# Reading a nanobody interface, one mutant at a time

The target is an OmpA-like peptidoglycan-associated protein from Streptomyces. Its binding site comprises the end of a helix, the loop that follows and part of a neighbouring helix.

Target sequence: MTHELQAEVLFSRDSARLGGSARSRIASIAREIEQRAATRVRVAGFTDDLGSSTHGDVLSKQRADAVRDVLASELRPTAITVESRGFGERHPVASNATEAGRMKNRRVEISFT

Starting binder, a nanobody of 124 residues: EVQLVESGGGLVQPGGSLRLSCAASGFTISDYAMSWVRQAPGKGLEWIGRIGILGSIHYNPSLKSLVTISRDNSKNTLYLQMNSLRAEDTATYYCAKGARSGTTYYELYGLDYWGQGTTVTVSS

Computed backbone of the complex, before any changes:
Amino acid sequence: MTHELQAEVLFSRDSARLGGSARSRIASIAREIEQRAATRVRVAGFTDDLGSSTHGDVLSKQRADAVRDVLASELRPTAITVESRGFGERHPVASNATEAGRMKNRRVEISFT
Amino acid sequence: EVQLVESGGGLVQPGGSLRLSCAASGFTISDYAMSWVRQAPGKGLEWIGRIGILGSIHYNPSLKSLVTISRDNSKNTLYLQMNSLRAEDTATYYCAKGARSGTTYYELYGLDYWGQGTTVTVSS
């Protein structure tokens, strides 16, 4: 199961600080993880290709970590593995040549099994 | 600088109740998971429960009927209500802050700052 969340919904500009609407979306996903009795959760952060690759790597990791911290804190105290990684501008899902495509690429993906 | 100060401990009779407080400073408690942990004399640490960033509460199953965790975000304070206390509940009670990234909040795992503790003695 995979959820794709846009960075503009989750964070302030160029930030890893979660906003209010982000919290409610993450809470819904945490409930789904528990309902499906998942044992492994992965959080992946991504950027568009603007700015330096180094900045994107750092920001994507910080964003993934922020989402993971909230998810992990809400889950039952069982042996659920919750990992997070930043991928920077790698693995675009849309063209970086347009702002619409870049918005789709600026995302966090949450997957669980 | 992060600080956690527990209070409200003391001597209480069997069957009594006590509310412990943990005043936090240097961080916002609703930005982190927060836990209560206790240590009876001569024993290891026992995880009591955790309140998550969004307010989900999970308890040690063996203690669930005896305790209630709450927090007041406006006072940056975590609470532990304990009822029907027994001699075996004599312990030092700690609040602890969850760490950020790279960790799992499995019971005692992922706790990076601890208060000094407050001692509860249950004795007739």
């Amino acid at each position: 199961m995979t959820h794709e969340l846009q960075a503009e919904v989750l964070f302030s500009r160029d930030s890893a600080r979660l906003g209010g609407s982000a919290r409610s979306r993450i809470a819904s996903i945490a409930r789904e993880i528990e309902q499906r009795a998942a044992t492994r959760v992965r959080v992946a952060g991504f950027t568009d290709d603007l700015g330096s690759s180094t900045h994107g790597d750092v920001l994507s990791k910080q964003r993934a970590d922020a989402v993971r911290d909230v998810l992990a804190s809400e889950l039952r105290p069982t042996a659920i593995t919750v990992e997070s990684r930043g991928f920077g501008e790698r693995h675009p899902v849309a063209s970086n040549a347009t702002e619409a495509g870049r918005m789709k690429n600026r995302r966090v993906e949450i997957s669980f099994t | 600088e992060v600080q956690l100060v527990e209070s409200g401990g003391g001597l209480v009779q069997p069957g009594g109740s006590l509310r412990l407080s943990c005043a936090a400073s240097g961080f916002t408690i609703s930005d982190y998971a927060m836990s209560w942990v206790r240590q009876a004399p001569g024993k290891g640490l026992e995880w009591i429960g955790r309140i998550g960033i969004l307010g989900s509460i999970h308890y040690n199953p063996s203690l669930k009927s005896l305790v209630t965790i709450s927090r007041d975000n406006s006072k940056n304070t975590l609470y532990l209500q304990m009822n029907s206390l027994r001699a075996e509940d004599t312990a030092t009670y700690y609040c602890a802050k969850g760490a950020r990234s790279g960790t799992t909040y499995y019971e005692l795992y992922g706790l990076d700052y601890w208060g000094q503790g407050t001692t509860v003695t249950v004795s007739s």

All structures and binding outcomes here are computed predictions, not measurements. Numbering is sequential along each chain and follows no antibody scheme. Each mutant is made from, and compared with, the best design so far, called the parent.

## I53M

The binder's I53, in CDR2, rests against target V70 and S73, while its backbone hydrogen-bonds to S73 and E74. Would ordering I53M give you a better binder?

Yes, a better one is predicted. Methionine keeps these contacts and also reaches target D69, so its longer, flexible side chain probably covers more of the helix. I53M is carried forward.

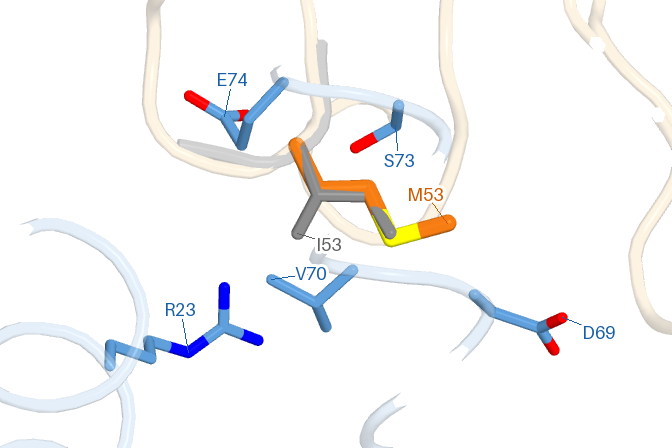
I53M beside target R23, D69, V70, S73 and E74, with the old side chain gray, the new one orange and target residues blue. Here and below, any dashes link polar atoms that lie close in one sampled model; some don't hold up in repeat predictions, and the text doesn't count them.

## Y105W

In CDR3, Y105 lies against target A72 and S73. Does Y105W improve binding?

No, predicted binding is worse. Tryptophan keeps both neighbours and adds target D69, but binder L54 loses target I26, and the backbone of binder T103 loses its hydrogen bond to target R68. Accommodating the larger ring may shift the rest of the interface.

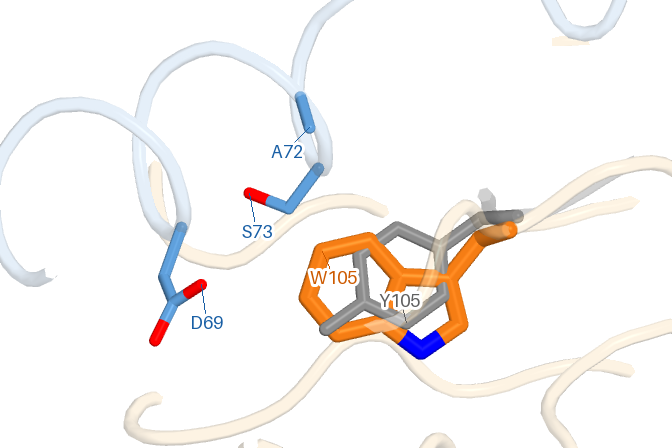
Y105W with target D69, A72 and S73.

## G52R

G52, in CDR2, only grazes target S73 and E74. How does G52R affect the thermodynamic favourability of binding?

It is predicted to fall sharply, and the mutant has no reliable placement on the target. A plausible inference is that glycine lets CDR2 approach the helix closely, leaving no room for arginine.

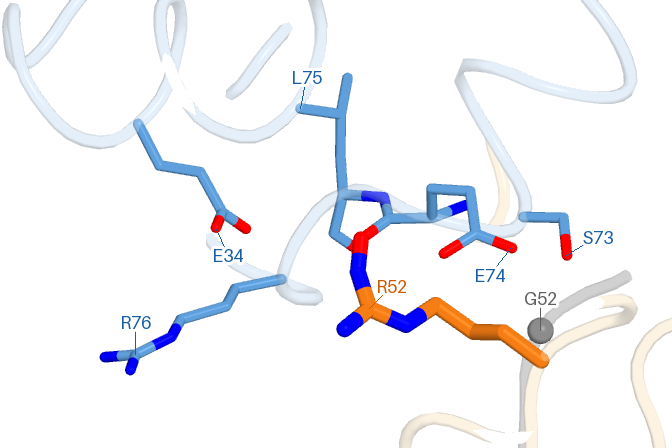
G52R with target E34, S73, E74, L75 and R76.

## S30E

S30, in CDR1, sits at the edge of the site, just within reach of target R23. How would binding shift with S30E?

It is expected to stay about the same. Despite its opposite charge, glutamate also only brushes R23, though binder H58 gains a hydrogen bond to the backbone of target L75. The side chain at position 30 seems to contribute little, and the parent keeps serine.

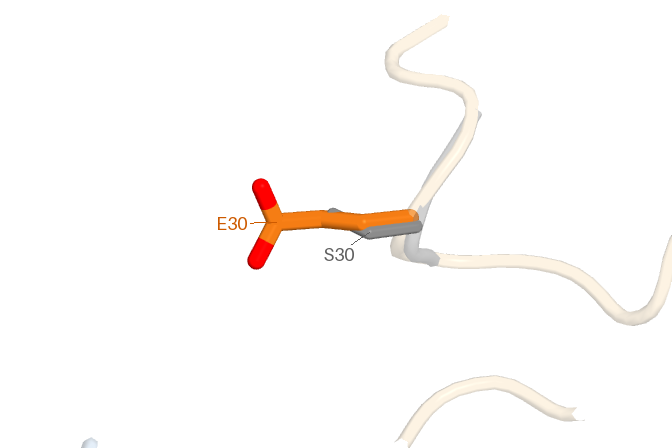
S30E, with no target residue near enough to be drawn.

## R50T

R50, in CDR2, hydrogen-bonds to the backbone of target S73 and L75. Does the R50T mutant hold onto the target as well as the parent?

No, its modelled hold is far weaker. Threonine makes no lasting target contact. Binder H58 gains a hydrogen bond to target E34, but the backbones of binder S101 and T103 lose theirs to target D69 and R68. Helix ends expose carbonyl oxygens that suit arginine, and threonine is probably too short to reach them.

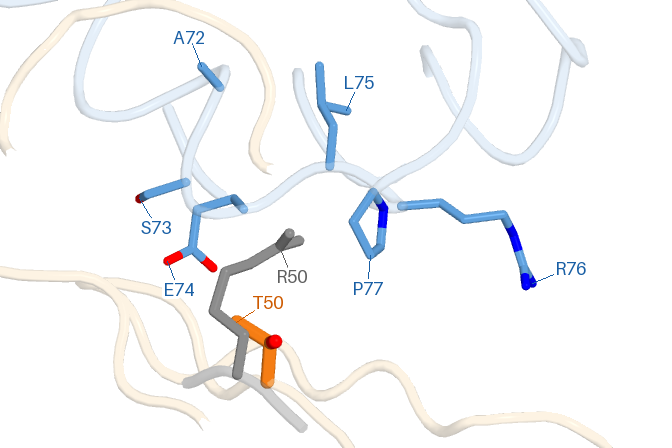
R50T with the target stretch from A72 to P77.

## A33S+S101W

A33, in CDR1, skims target S73, and the backbone of S101, in CDR3, hydrogen-bonds to target D69. Would A33S+S101W be a better binder to order?

No, it is predicted to be much worse. S33 still skims S73, while W101 loses the hydrogen bond and scarcely meets D69. The bulky ring may displace CDR3, but neither substitution is tested alone, so the blame cannot be assigned.

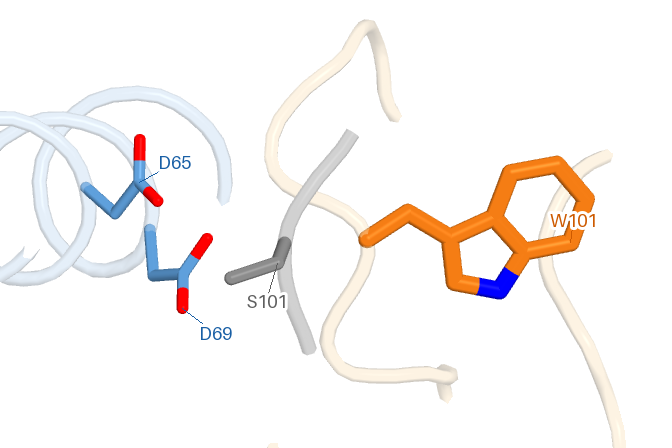
S101W with target D65 and D69.

## R50I+G55H

In the parent's CDR2, R50 bonds to the backbone of target S73 and L75, and G55 lightly touches target E74. Does R50I+G55H improve binding?

No, computed binding is far worse, with no dependable bound arrangement. Isoleucine cannot supply arginine's side-chain hydrogen bonds, which fits the R50T result, although histidine at position 55 may do harm of its own.

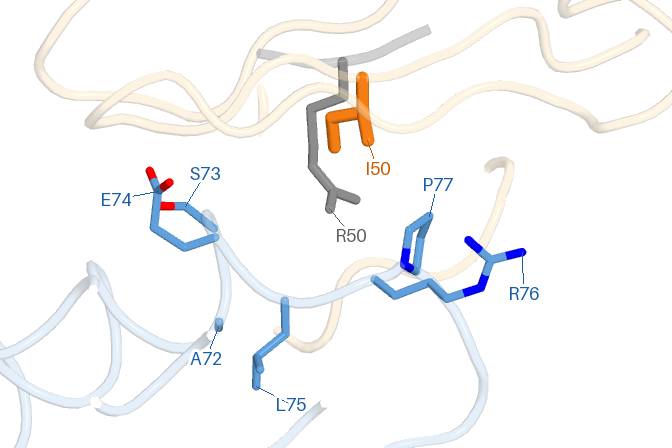
R50I with target residues A72 through P77.

## L54A

L54, in CDR2, contacts target R23, I26, A27, V70 and E74 across both helices, and its backbone hydrogen-bonds to E74. What does L54A do to the favourability of binding?

It goes up in the prediction. Alanine retains only the contacts with R23 and E74, including the backbone bond, yet new hydrogen bonds appear nearby. The backbones of binder S30 and G55 engage target R23 and E74 respectively, and binder S56 reaches target R31. A smaller side chain probably lets the loops settle more snugly. L54A joins I53M in the parent.

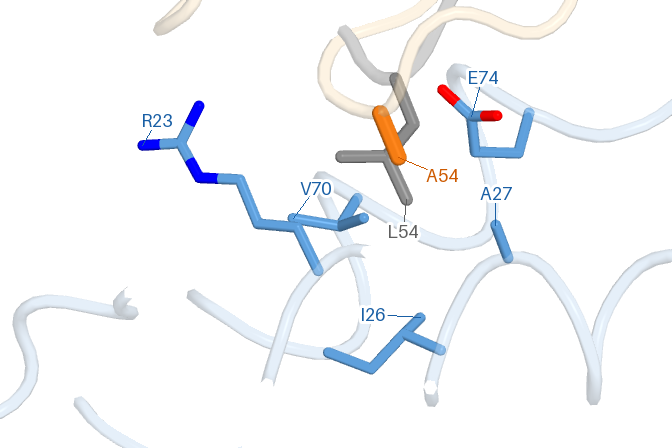
L54A with target R23, I26, A27, V70 and E74.

## S56H

S56, in CDR2, now hydrogen-bonds to target R31 and E74. It also leans on E74 and bonds to it through its own backbone. How would binding shift if the binder took on S56H?

It is expected to weaken. Histidine keeps only the backbone bond, and binder R100 loses its packing against target D69. Serine's small hydroxyl appears to fit between the charged target side chains in a way the ring cannot.

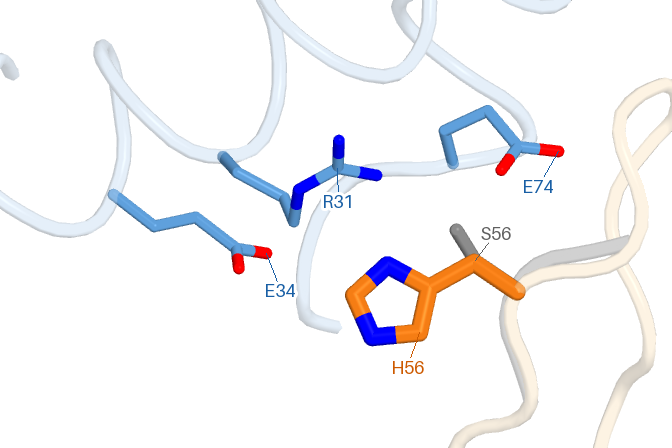
S56H with target R31, E34 and E74.

## S30D+A54Y

Binder S30 bonds through its backbone to target R23, while binder A54 touches R23 and E74 and makes a backbone bond to the latter. Does S30D+A54Y hold on as well as the parent?

No, it is predicted to hold far less well, and no convincing complex emerges. Since S30E is neutral and shrinking residue 54 helps, crowding by tyrosine is the likelier cause, though the pair does not isolate it.

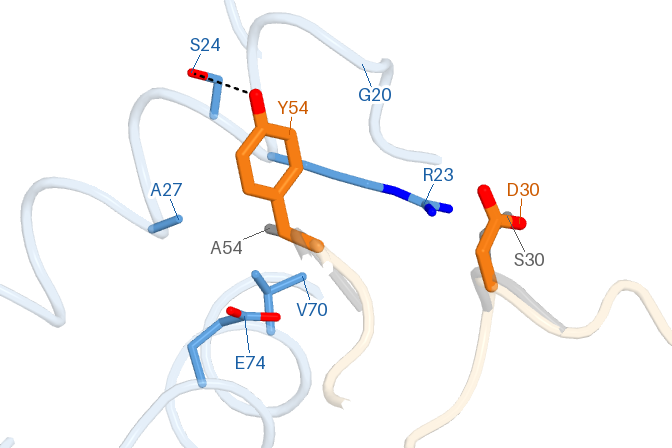
S30D+A54Y with target G20, R23, S24, A27, V70 and E74.

## G52T

Binder G52 still makes only glancing contact with target S73 and E74. Would ordering G52T give you a better binder?

No, the prediction is a far worse one, whose position on the target is uncertain. Even a modest, uncharged side chain seems too much, whether because space is tight or because the loop needs glycine's backbone freedom.

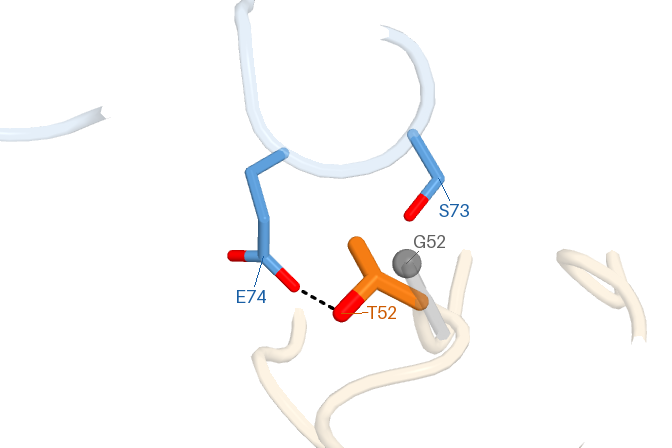
G52T with target S73 and E74.

## H58F+G102R

H58, in CDR2, hydrogen-bonds to the backbone of target E74 and lies along L75, R76 and P77. G102, in CDR3, brushes target R68 and D69. Does H58F+G102R improve binding?

Yes, modelled binding improves. F58 gives up the hydrogen bond but packs along target E74 through P77, while R102 only grazes target R68, D69 and A72. Binder T103 now rests on target V82, their backbones hydrogen-bonded, and binder T104 bonds to the backbone of target I80. The gain may come from the nonpolar ring, a resettled CDR3 or both, so neither substitution takes sole credit. Both are carried forward.

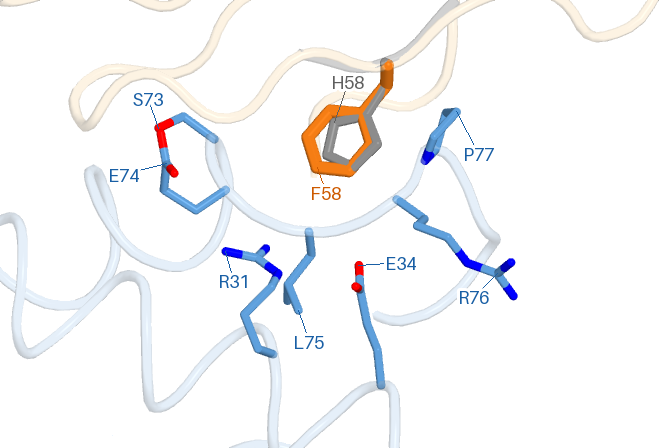
H58F with target R31, E34 and S73 through P77.

## M53N

Binder M53 covers target D69, V70 and S73, and its backbone bonds to R23, S73 and E74. How is the thermodynamic favourability of binding affected by M53N?

The computed favourability drops steeply. Asparagine adds a hydrogen bond to S73, but packs only against V70 and loses the backbone bond to R23. In CDR3, T104 lets go of target I80 and T81, and Y106 of target T78. A short polar group apparently cannot replace methionine's broad nonpolar contact.

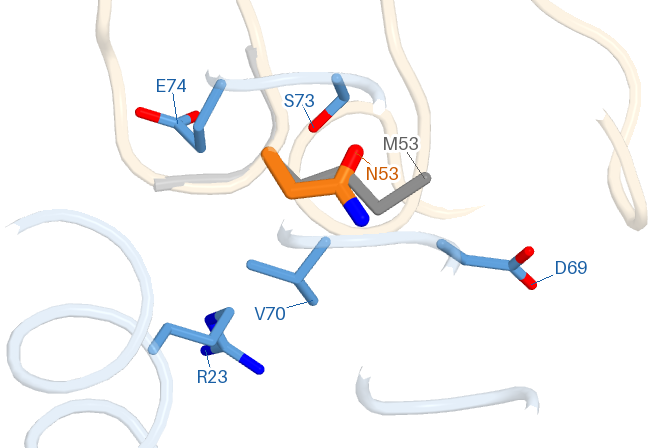
M53N with target R23, D69, V70, S73 and E74.

## G52R on the current parent

The parent has acquired L54A, H58F and G102R since the earlier G52R mutant, and its G52 remains in faint contact with target S73 and E74. How would binding shift with G52R now?

It is expected to weaken greatly, again without a trustworthy placement. The need for glycine seems to persist despite the surrounding substitutions.

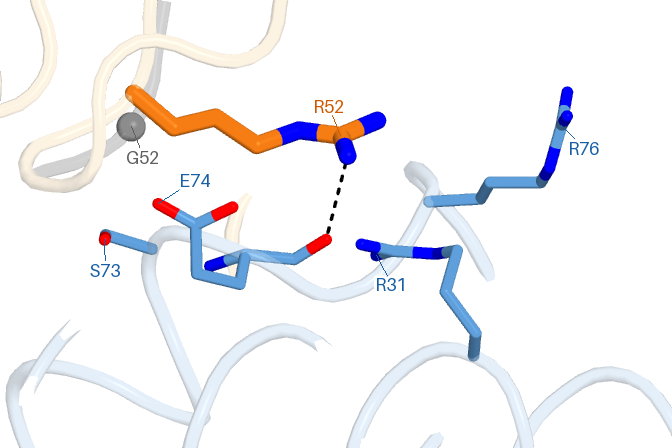
G52R with target R31, S73, E74 and R76.

## R50S+G52Y

Binder R50 bonds to the backbone of target S73 and L75, and binder G52 just meets S73 and E74. Does R50S+G52Y keep the parent's hold on the target?

No, its predicted hold is much poorer, and no bound structure can be trusted. Serine probably lacks the necessary reach, and tyrosine probably crowds the helix. Earlier single substitutions at these positions suggest that either could suffice.

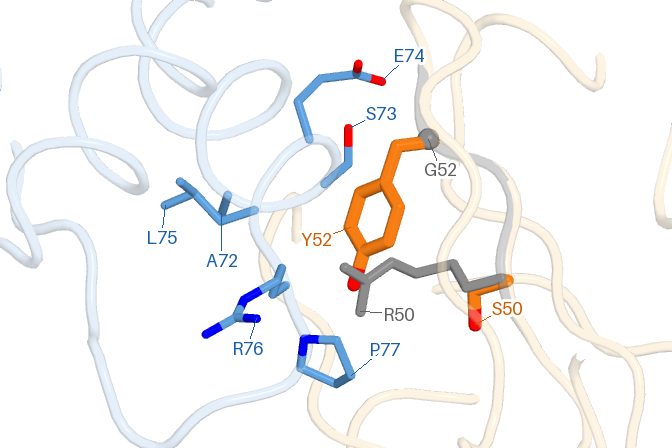
R50S+G52Y laid onto the parent's pose, with target A72 through P77.

## F58E

The ring of binder F58 lies along target E74, L75, R76 and P77. Would ordering F58E give you a better binder?

No, a far worse one is predicted. Glutamate touches only P77 and forms no salt bridge with R76. The binder's framework residue W47 loses target P77, and binder R50 and T104 lose their bonds to the backbone of target S73 and I80 respectively. This stretch seems to need a flat ring, which may also steady the surrounding contacts.

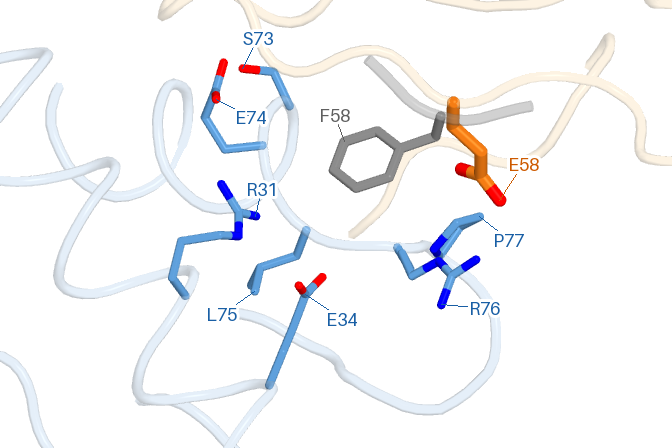
F58E with target R31, E34 and S73 through P77.

## I53M+L54A+H58F+G102R

The best design overall carries these four substitutions and is predicted to bind far better than the starting nanobody, with a confidently modelled interface.

Final sequence: EVQLVESGGGLVQPGGSLRLSCAASGFTISDYAMSWVRQAPGKGLEWIGRIGMAGSIFYNPSLKSLVTISRDNSKNTLYLQMNSLRAEDTATYYCAKGARSRTTYYELYGLDYWGQGTTVTVSS

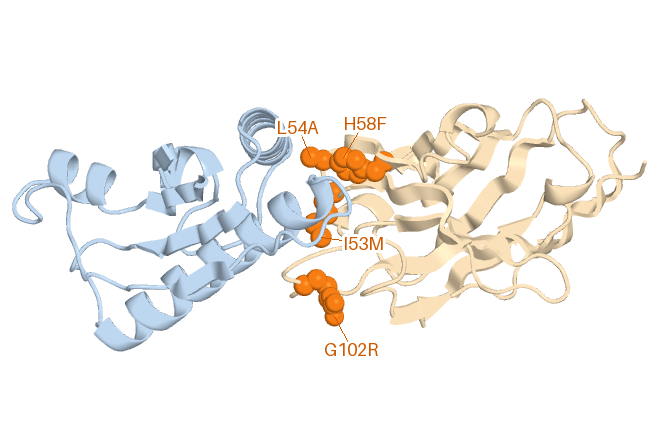
The whole final complex, with the target pale blue, the binder pale orange and the side chains that differ from the start as orange spheres.

## What this target wants from a binder

The predictions favour a CDR2 fitted closely around the end of the target helix, near S73 and E74. On the binder, that means arginine at 50 to reach the target backbone, glycine at 52, a long nonpolar side chain such as methionine at 53 and a small one such as alanine at 54. Serine suits position 56, between target R31 and E74, and an aromatic ring suits 58, along the loop to target P77.

Other contacts support this core in the final model. Binder D31 and R100 form salt bridges with target R23 and D69 respectively, and binder W47 and Y106 meet target P77. Binder T103 and T104 bond to the backbone of target V82 and I80. None of these binder positions is varied, so their preferences remain open. Elsewhere in CDR3, tyrosine is favoured over tryptophan at 105.

The predictions argue against shortening R50, adding a side chain at 52, putting bulk at 54 or 56, or replacing the packing at 53 and 58 with short polar or acidic groups. Contact alone is a poor guide: binder G52 hardly touches the target yet tolerates none of the replacements tried, while trimming the well-packed L54 improves predicted binding.